Designing a minibinder against microsporidian ECU06_1425

The surface that the binder covered on ECU06_1425, a protein from Microsporidia, was almost entirely helical: a strip of aliphatic and aromatic side chains with charged residues alongside. The binder, 92 residues long, lay against it with its third and fourth helices.

Target sequence: MESTEEINKELENKLRKLEEDIMHVIEYNNKLKEMMEGLKVEERLTLEWLLDCLNDSKKFLQKSSSMDFFI

Starting binder: SEEELEEELEEAIEEAIEIIEEEGGEDAEEAIELLEEIKKVKSATEAAKIARKIHKIAKKSAKSEEAYYNAAKIILILAKILLIILEKKDNQ

Backbone model:
């Protein structure tokens, strides 16, 4: 069994990385939406799957980190 | 500048390759080849099609919490790559 201190440090690093990834997902989602407005319909449709995948990734990452915000 | 965008593109592709190489898996070589191919593409539509294939490969092998996190990271990097390609198109 790992020590409590090692577990806590590992969790803190994971949470910080998760928060950074969530911020990047939000940023890239917003940028994609803006740039997609300037695209033809065909190009926009091709990229919509990516917006869906980013949203799914955001939900996964937020689920992993959201419990800490209540404490 | 276009030179800065090219550097950012190469860095993002290397980051994705590194994640795929460390995770390994049955189709890692195919995903790496696709990442090298996406570097050469100038059309966002073609790049998106390649990115879809890479996403399928990453999702296929996700069986642990670490693998799920790596798959989410790959999507984030693919989004960055496509944004860079779109920005390069706007500069031309």
């Amino acid at each position: 069994m790992e020590s409590t201190e090692e577990i806590n440090k590992e969790l803190e690093n994971k949470l910080r990385k998760l928060e950074e990834d969530i911020m990047h997902v939000i940023e890239y989602n917003n940028k994609l939406k803006e740039m997609m407005e300037g695209l033809k319909v065909e190009e926009r449709l091709t990229l919509e799957w990516l917006l869906d995948c980013l949203n799914d990734s955001k939900k996964f990452l937020q689920k992993s980190s959201s419990m800490d915000f209540f404490i | 500048s276009e030179e800065e965008l090219e550097e950012e593109l190469e860095e993002a592709i290397e980051e994705a390759i590194e994640i795929i190489e460390e995770e390994g898996g049955e189709d890692a070589e195919e995903a790496i080849e696709l990442l090298e191919e996406i570097k050469k593409v100038k059309s966002a539509t073609e790049a998106a099609k390649i990115a879809r294939k890479i996403h399928k490969i990453a999702k296929k092998s996700a069986k642990s919490e670490e693998a799920y996190y790596n798959a989410a990271k790959i999507i984030l990097i693919l989004a960055k790559i496509l944004l860079i390609i779109l920005e390069k198109k706007d500069n031309q």

All structures and binding outcomes here were predicted by computation, and none came from an assay. Substitutions always refer to the binder, and each variant was compared with the parent, the best design up to that point.

1. R52V/E65R/L82F/L86F was strongly disfavored by the calculation. In the parent, binder Arg52 lay against target Trp49, Leu82 against target Leu47 and Leu50, and Leu86 against target Met35 and Leu39. The variant could not be placed reliably. The phenylalanines may have crowded the interface, but no single substitution could be blamed.

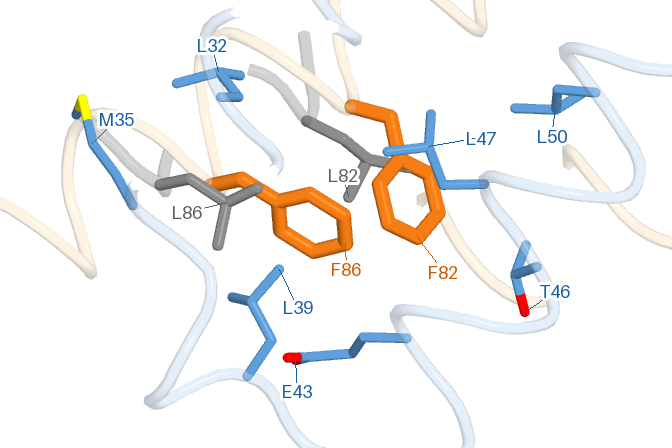
L82F and L86F near target Met35, Leu39, Leu47 and Leu50, with old side chains gray, new ones orange and target residues blue. In every panel, a dashed line is a polar contact in that particular model; a bond that most other predictions lack is treated as absent in the text.

2. R52N alone was expected to reduce affinity sharply, and it left no dependable model of the complex. Arginine can lay its long chain and positive charge over an indole ring, so the short, neutral asparagine was probably a poor partner for target Trp49.

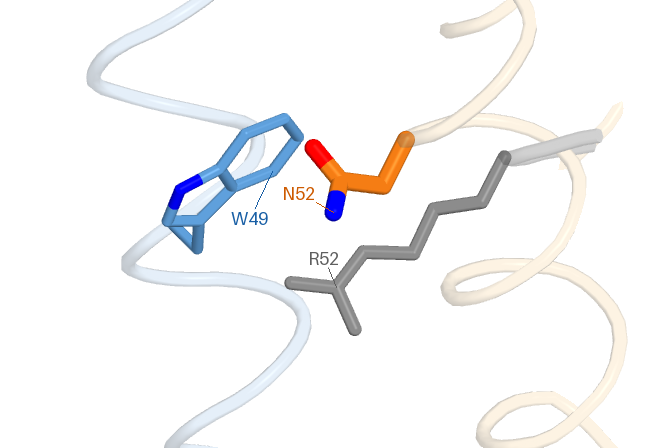
R52N beside target Trp49.

3. The calculation disfavored K73Y. Binder Lys73, on helix 4, had formed a salt bridge with target Asp21. Tyrosine hydrogen-bonded to that aspartate and reached target Leu18, but the binder shifted, suggesting that the ring was hard to accommodate.

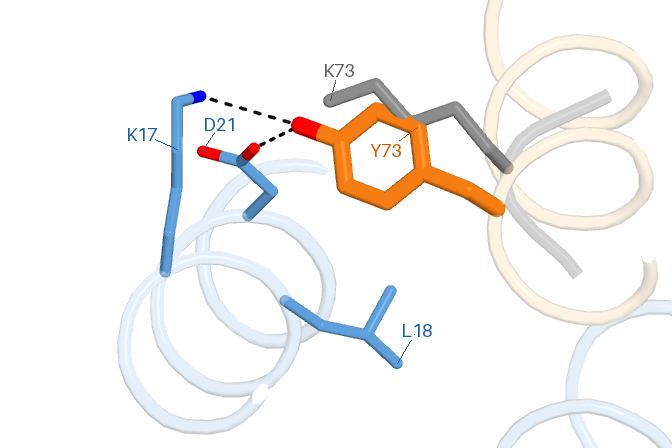
K73Y with target Lys17, Leu18 and Asp21.

4. L83I was expected to enhance affinity, and this variant became the parent. Isoleucine met the same target residues as leucine: Tyr28, Lys31 and Leu32. Elsewhere, binder Ala48 gained target Leu47, binder Ile75 traded target Leu54 for Trp49 and Leu50, and binder Ala79 lost target Tyr28. The branching of isoleucine near the backbone may have seated the helices a little differently.

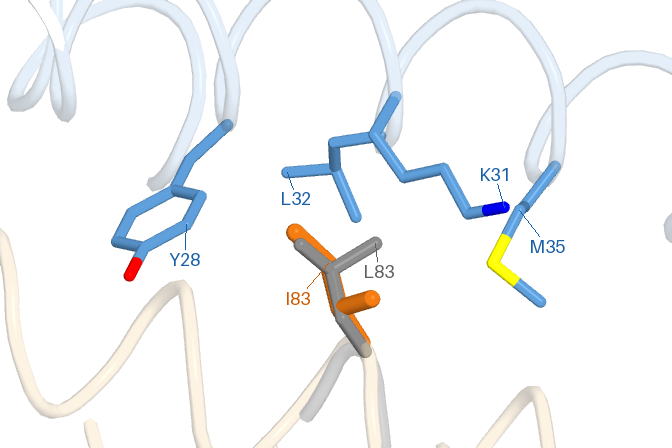
L83I among target Tyr28, Lys31, Leu32 and Met35.

5. R52K left predicted affinity essentially unchanged and was not kept. Lysine rested on target Trp49 as arginine had, while binder Ile75 moved from target Leu50 back to Leu54. Either long, positive side chain apparently suited the indole.

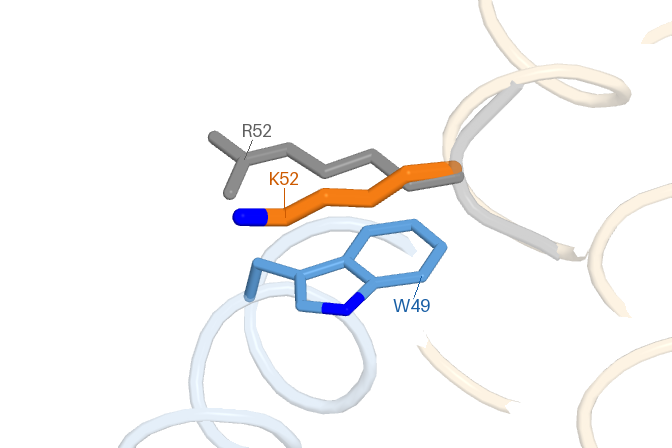
R52K next to target Trp49.

6. For R52F/E65Y/Y68W/I83Y, the calculation predicted a large loss of affinity. The substitutions put large rings where the parent faced target Trp49, Phe60 and the patch around Tyr28, and no credible binding arrangement emerged. Excess bulk was a plausible cause, though its location was unresolved.

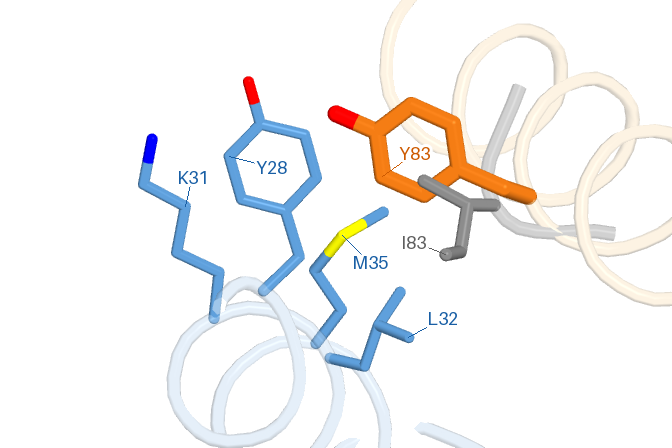
I83Y with target Tyr28, Lys31, Leu32 and Met35.

7. Y69W was disfavored by the calculation. Binder Tyr69 had touched target Leu18 and Leu61 while hydrogen-bonding to Asp21. Tryptophan kept both leucines and added target Phe60 and Ser64, but lost that bond, and the salt bridge from binder Lys73 to target Asp21 also disappeared. The extra packing seemingly did not repay those polar losses.

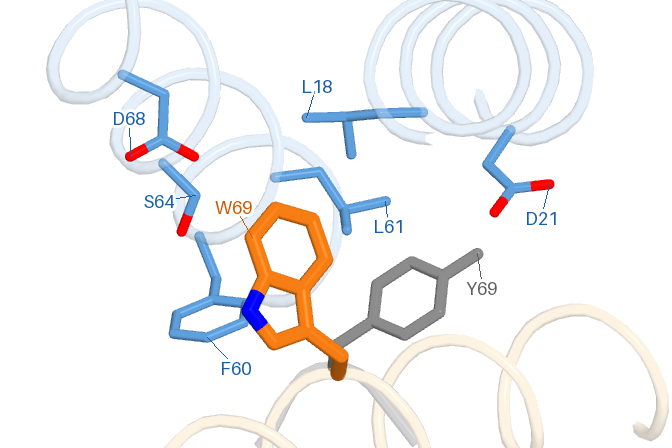
Y69W amid target Leu18, Asp21, Phe60, Leu61 and Ser64.

8. A reduction in affinity was expected from R52G. Glycine hardly reached target Trp49 and tends to destabilize helices. The penalty was nevertheless milder than asparagine's had been on the earlier parent, so side-chain length was probably not the whole explanation.

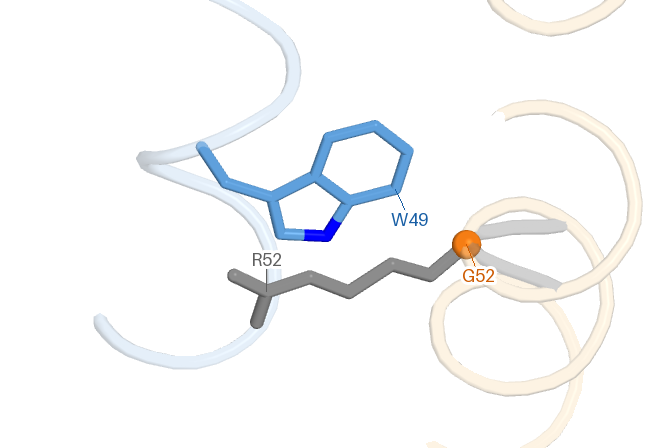
R52G opposite target Trp49.

9. I50V/A72H/L76N/I83L was heavily disfavored in the calculation. Binder Leu76 had spanned target Asp21, His24, Val25 and Tyr28, whereas asparagine retained only Val25. Binder His72 exchanged alanine's contact with target Leu61 for Phe60 and a hydrogen bond to Ser57. Binder position 50 had no consistent target partner, and I83L undid the earlier improvement. Making position 76 polar looked costly, but that change was not tested alone.

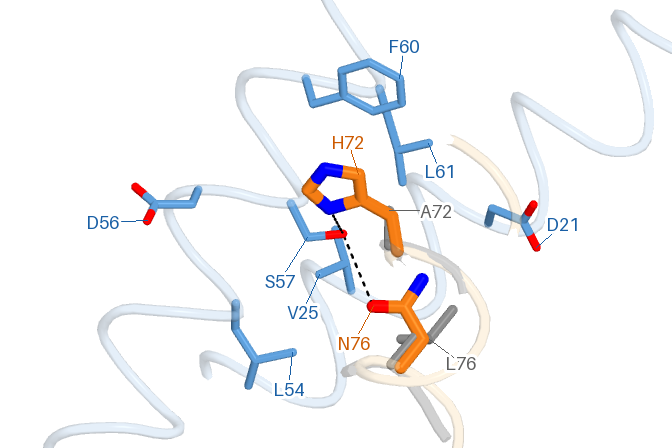
L76N and A72H near target Asp21, Val25, Ser57, Phe60 and Leu61.

10. The calculation favored A48L/R52K/K73E/I75L, and all four substitutions passed into the new parent. On helix 3, binder Leu48 extended alanine's contact with target Leu47 to Glu43 and Thr46, while nearby binder Thr45 left target Thr46 and formed hydrogen bonds with Glu43. Binder Lys52 stayed on target Trp49, and binder Leu75 kept target Cys53 while trading Trp49 and Leu50 for Leu54. Binder Glu73 made a salt bridge with target Lys17, although it now sat near the like charge of Asp21. The credit could not be divided among these changes.

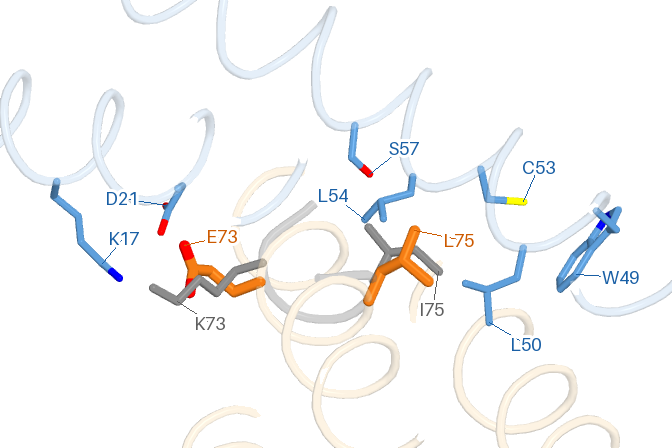
I75L and K73E with target Lys17, Asp21, Cys53 and Leu54.

11. A44Y/K52L/Y68M/K89N was expected to reduce affinity greatly. It put a large ring where binder Ala44 had only grazed target Leu39 and Glu43, removed the charge beside target Trp49, and took away an aromatic partner of target Phe60. Binder Lys89 had made no lasting contact in this parent. Without a trustworthy model, the cause remained open.

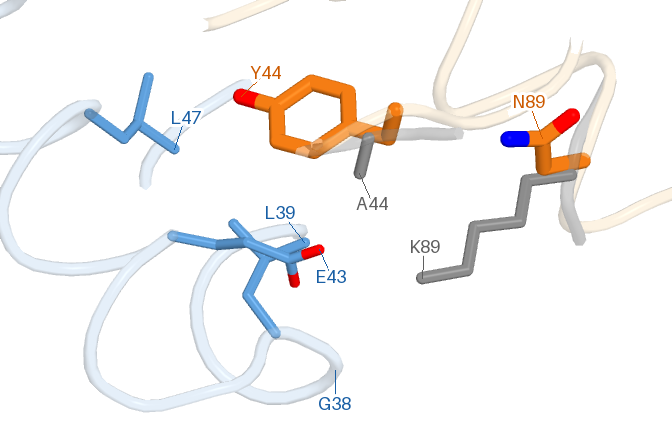
A44Y and K89N, laid onto the parent's pose, near target Gly38, Leu39, Glu43 and Leu47.

12. K49R/E65R/E87V/K89R also came out strongly disfavored, and the calculation found no convincing placement. Neither binder lysine had engaged the target steadily, but binder Glu65 had lain against target Phe60, and binder Glu87 had paired with target Lys31 and touched Met35. Valine cannot make that salt bridge, which may have contributed.

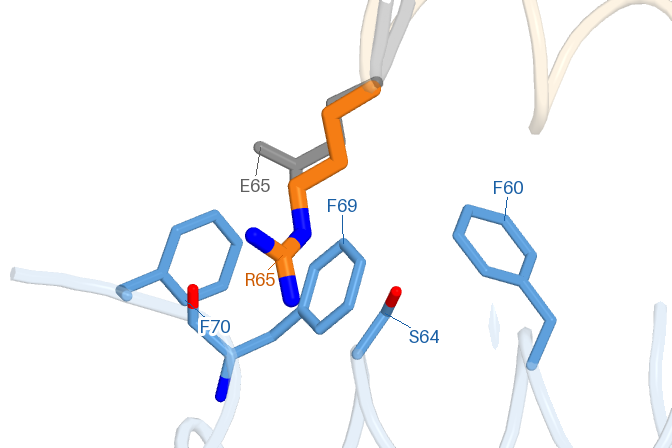
E65R, overlaid on the parent's pose, with target Phe60, Ser64, Phe69 and Phe70.

13. With Y69L, expected affinity fell steeply, and the binder's position became uncertain. Leucine offered neither the ring that had met target Leu18, Phe60 and Leu61 nor the hydroxyl for Asp21. Together with the milder loss from tryptophan, this suggested that both features mattered.

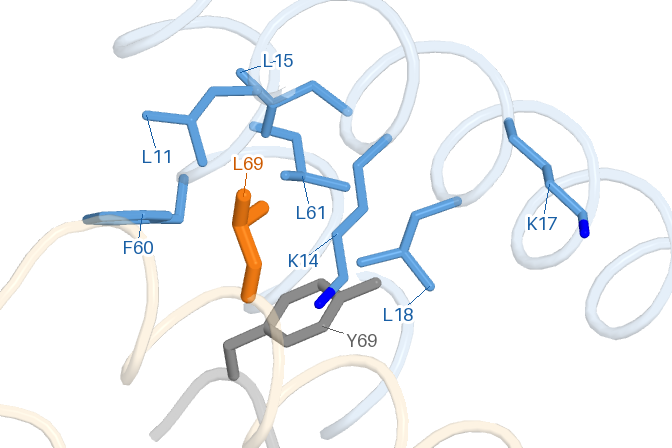
Y69L near target Leu18, Phe60 and Leu61.

14. The calculation disfavored T45R/Y68W/E73D/E87P. Binder Arg45 gained a salt bridge with target Glu42 but lost threonine's hydrogen bonds to Glu43. Binder Trp68 and Asp73 kept their predecessors' partners, while binder Pro87, a likely helix breaker, gave up the salt bridge with target Lys31. Binder Tyr69 also switched its hydrogen bond from target Asp21 to Ser64. The new ion pair apparently did not offset the other changes.

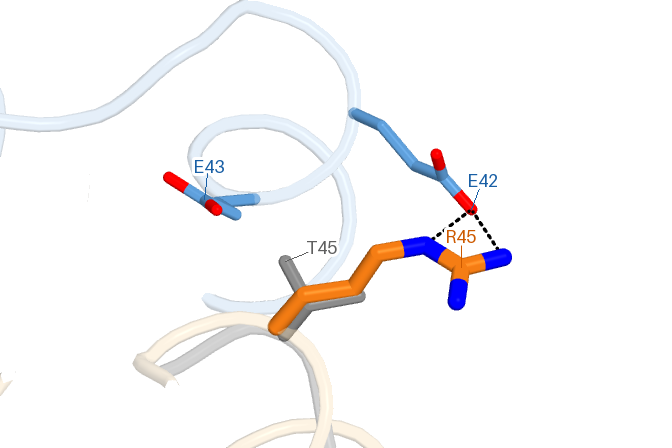
T45R beside target Glu42 and Glu43.

15. L48V was expected to cause a major reduction in affinity. Valine kept target Thr46 and Leu47 and picked up Trp49, but no longer reached Glu43. Binder Thr45 lost its packing and backbone hydrogen bond with target Glu43, and binder His55 lost target Cys53. Leucine's greater reach probably helped hold helix 3 in place.

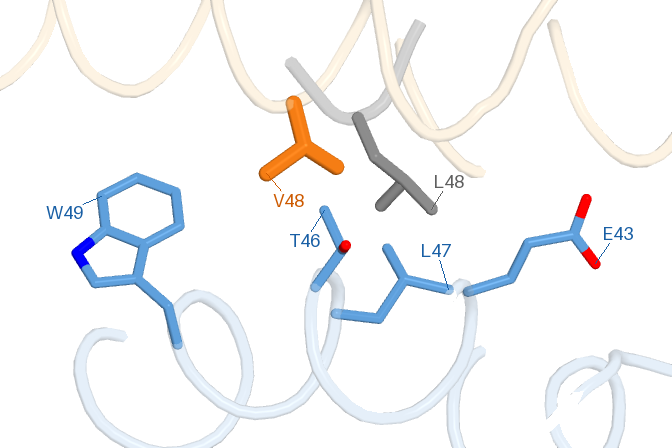
L48V among target Glu43, Thr46, Leu47 and Trp49.

16. E65L was strongly disfavored by the calculation. Leucine touched target Phe60 just as glutamate had, so the local contacts did not explain the result. Elsewhere, binder Lys56, Tyr69 and Glu87 lost their contacts with target Trp49, Phe60 and Lys31, respectively.

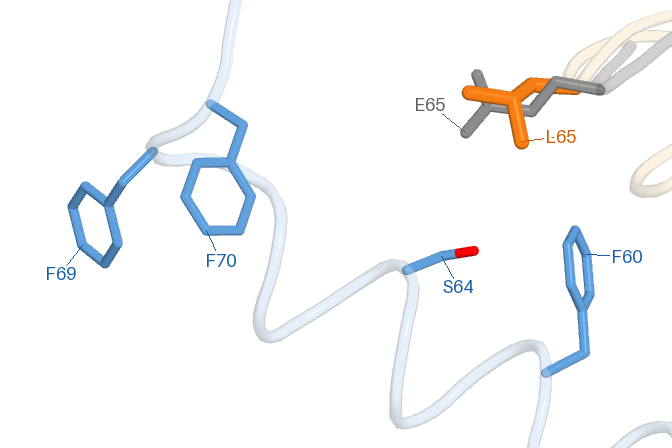
E65L near target Phe60, Ser64, Phe69 and Phe70.

The best design overall was variant 10, carrying A48L/R52K/K73E/I75L/L83I. Its interface was modelled with confidence, and its predicted binding was far better than that of the starting binder.

Final binder: SEEELEEELEEAIEEAIEIIEEEGGEDAEEAIELLEEIKKVKSATEALKIAKKIHKIAKKSAKSEEAYYNAAEILLILAKILIIILEKKDNQ

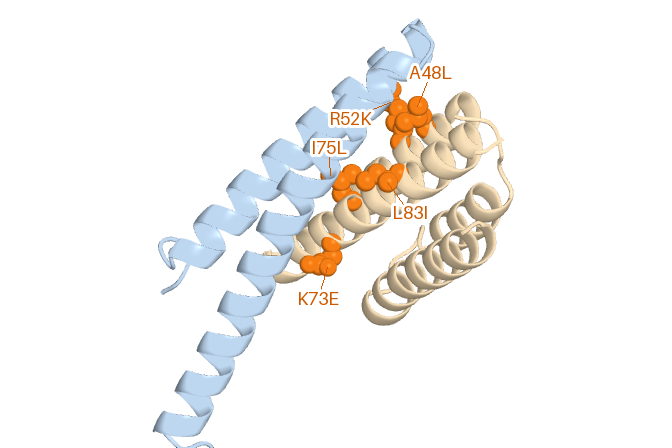
The final complex, with the target pale blue, the binder pale orange and side chains that differ from the start as orange spheres.

On binder helix 3, the predictions favored leucine at 48 against target Glu43, Thr46 and Leu47, and lysine or arginine at 52 over target Trp49. On helix 4, they favored tyrosine at 69, bridging the target's hydrophobic surface and Asp21, isoleucine at 83 beside target Tyr28 and Leu32, and glutamate over leucine at 65. Support came only from combined substitutions for binder Leu75 and Leu76 on the hydrophobic strip, and for binder Thr45, Glu73 and Glu87 facing target Glu43, Lys17 and Lys31. The predictions argued against valine at binder position 48, asparagine or glycine at 52, leucine or tryptophan at 69, tyrosine at 73, and adding several large rings at once.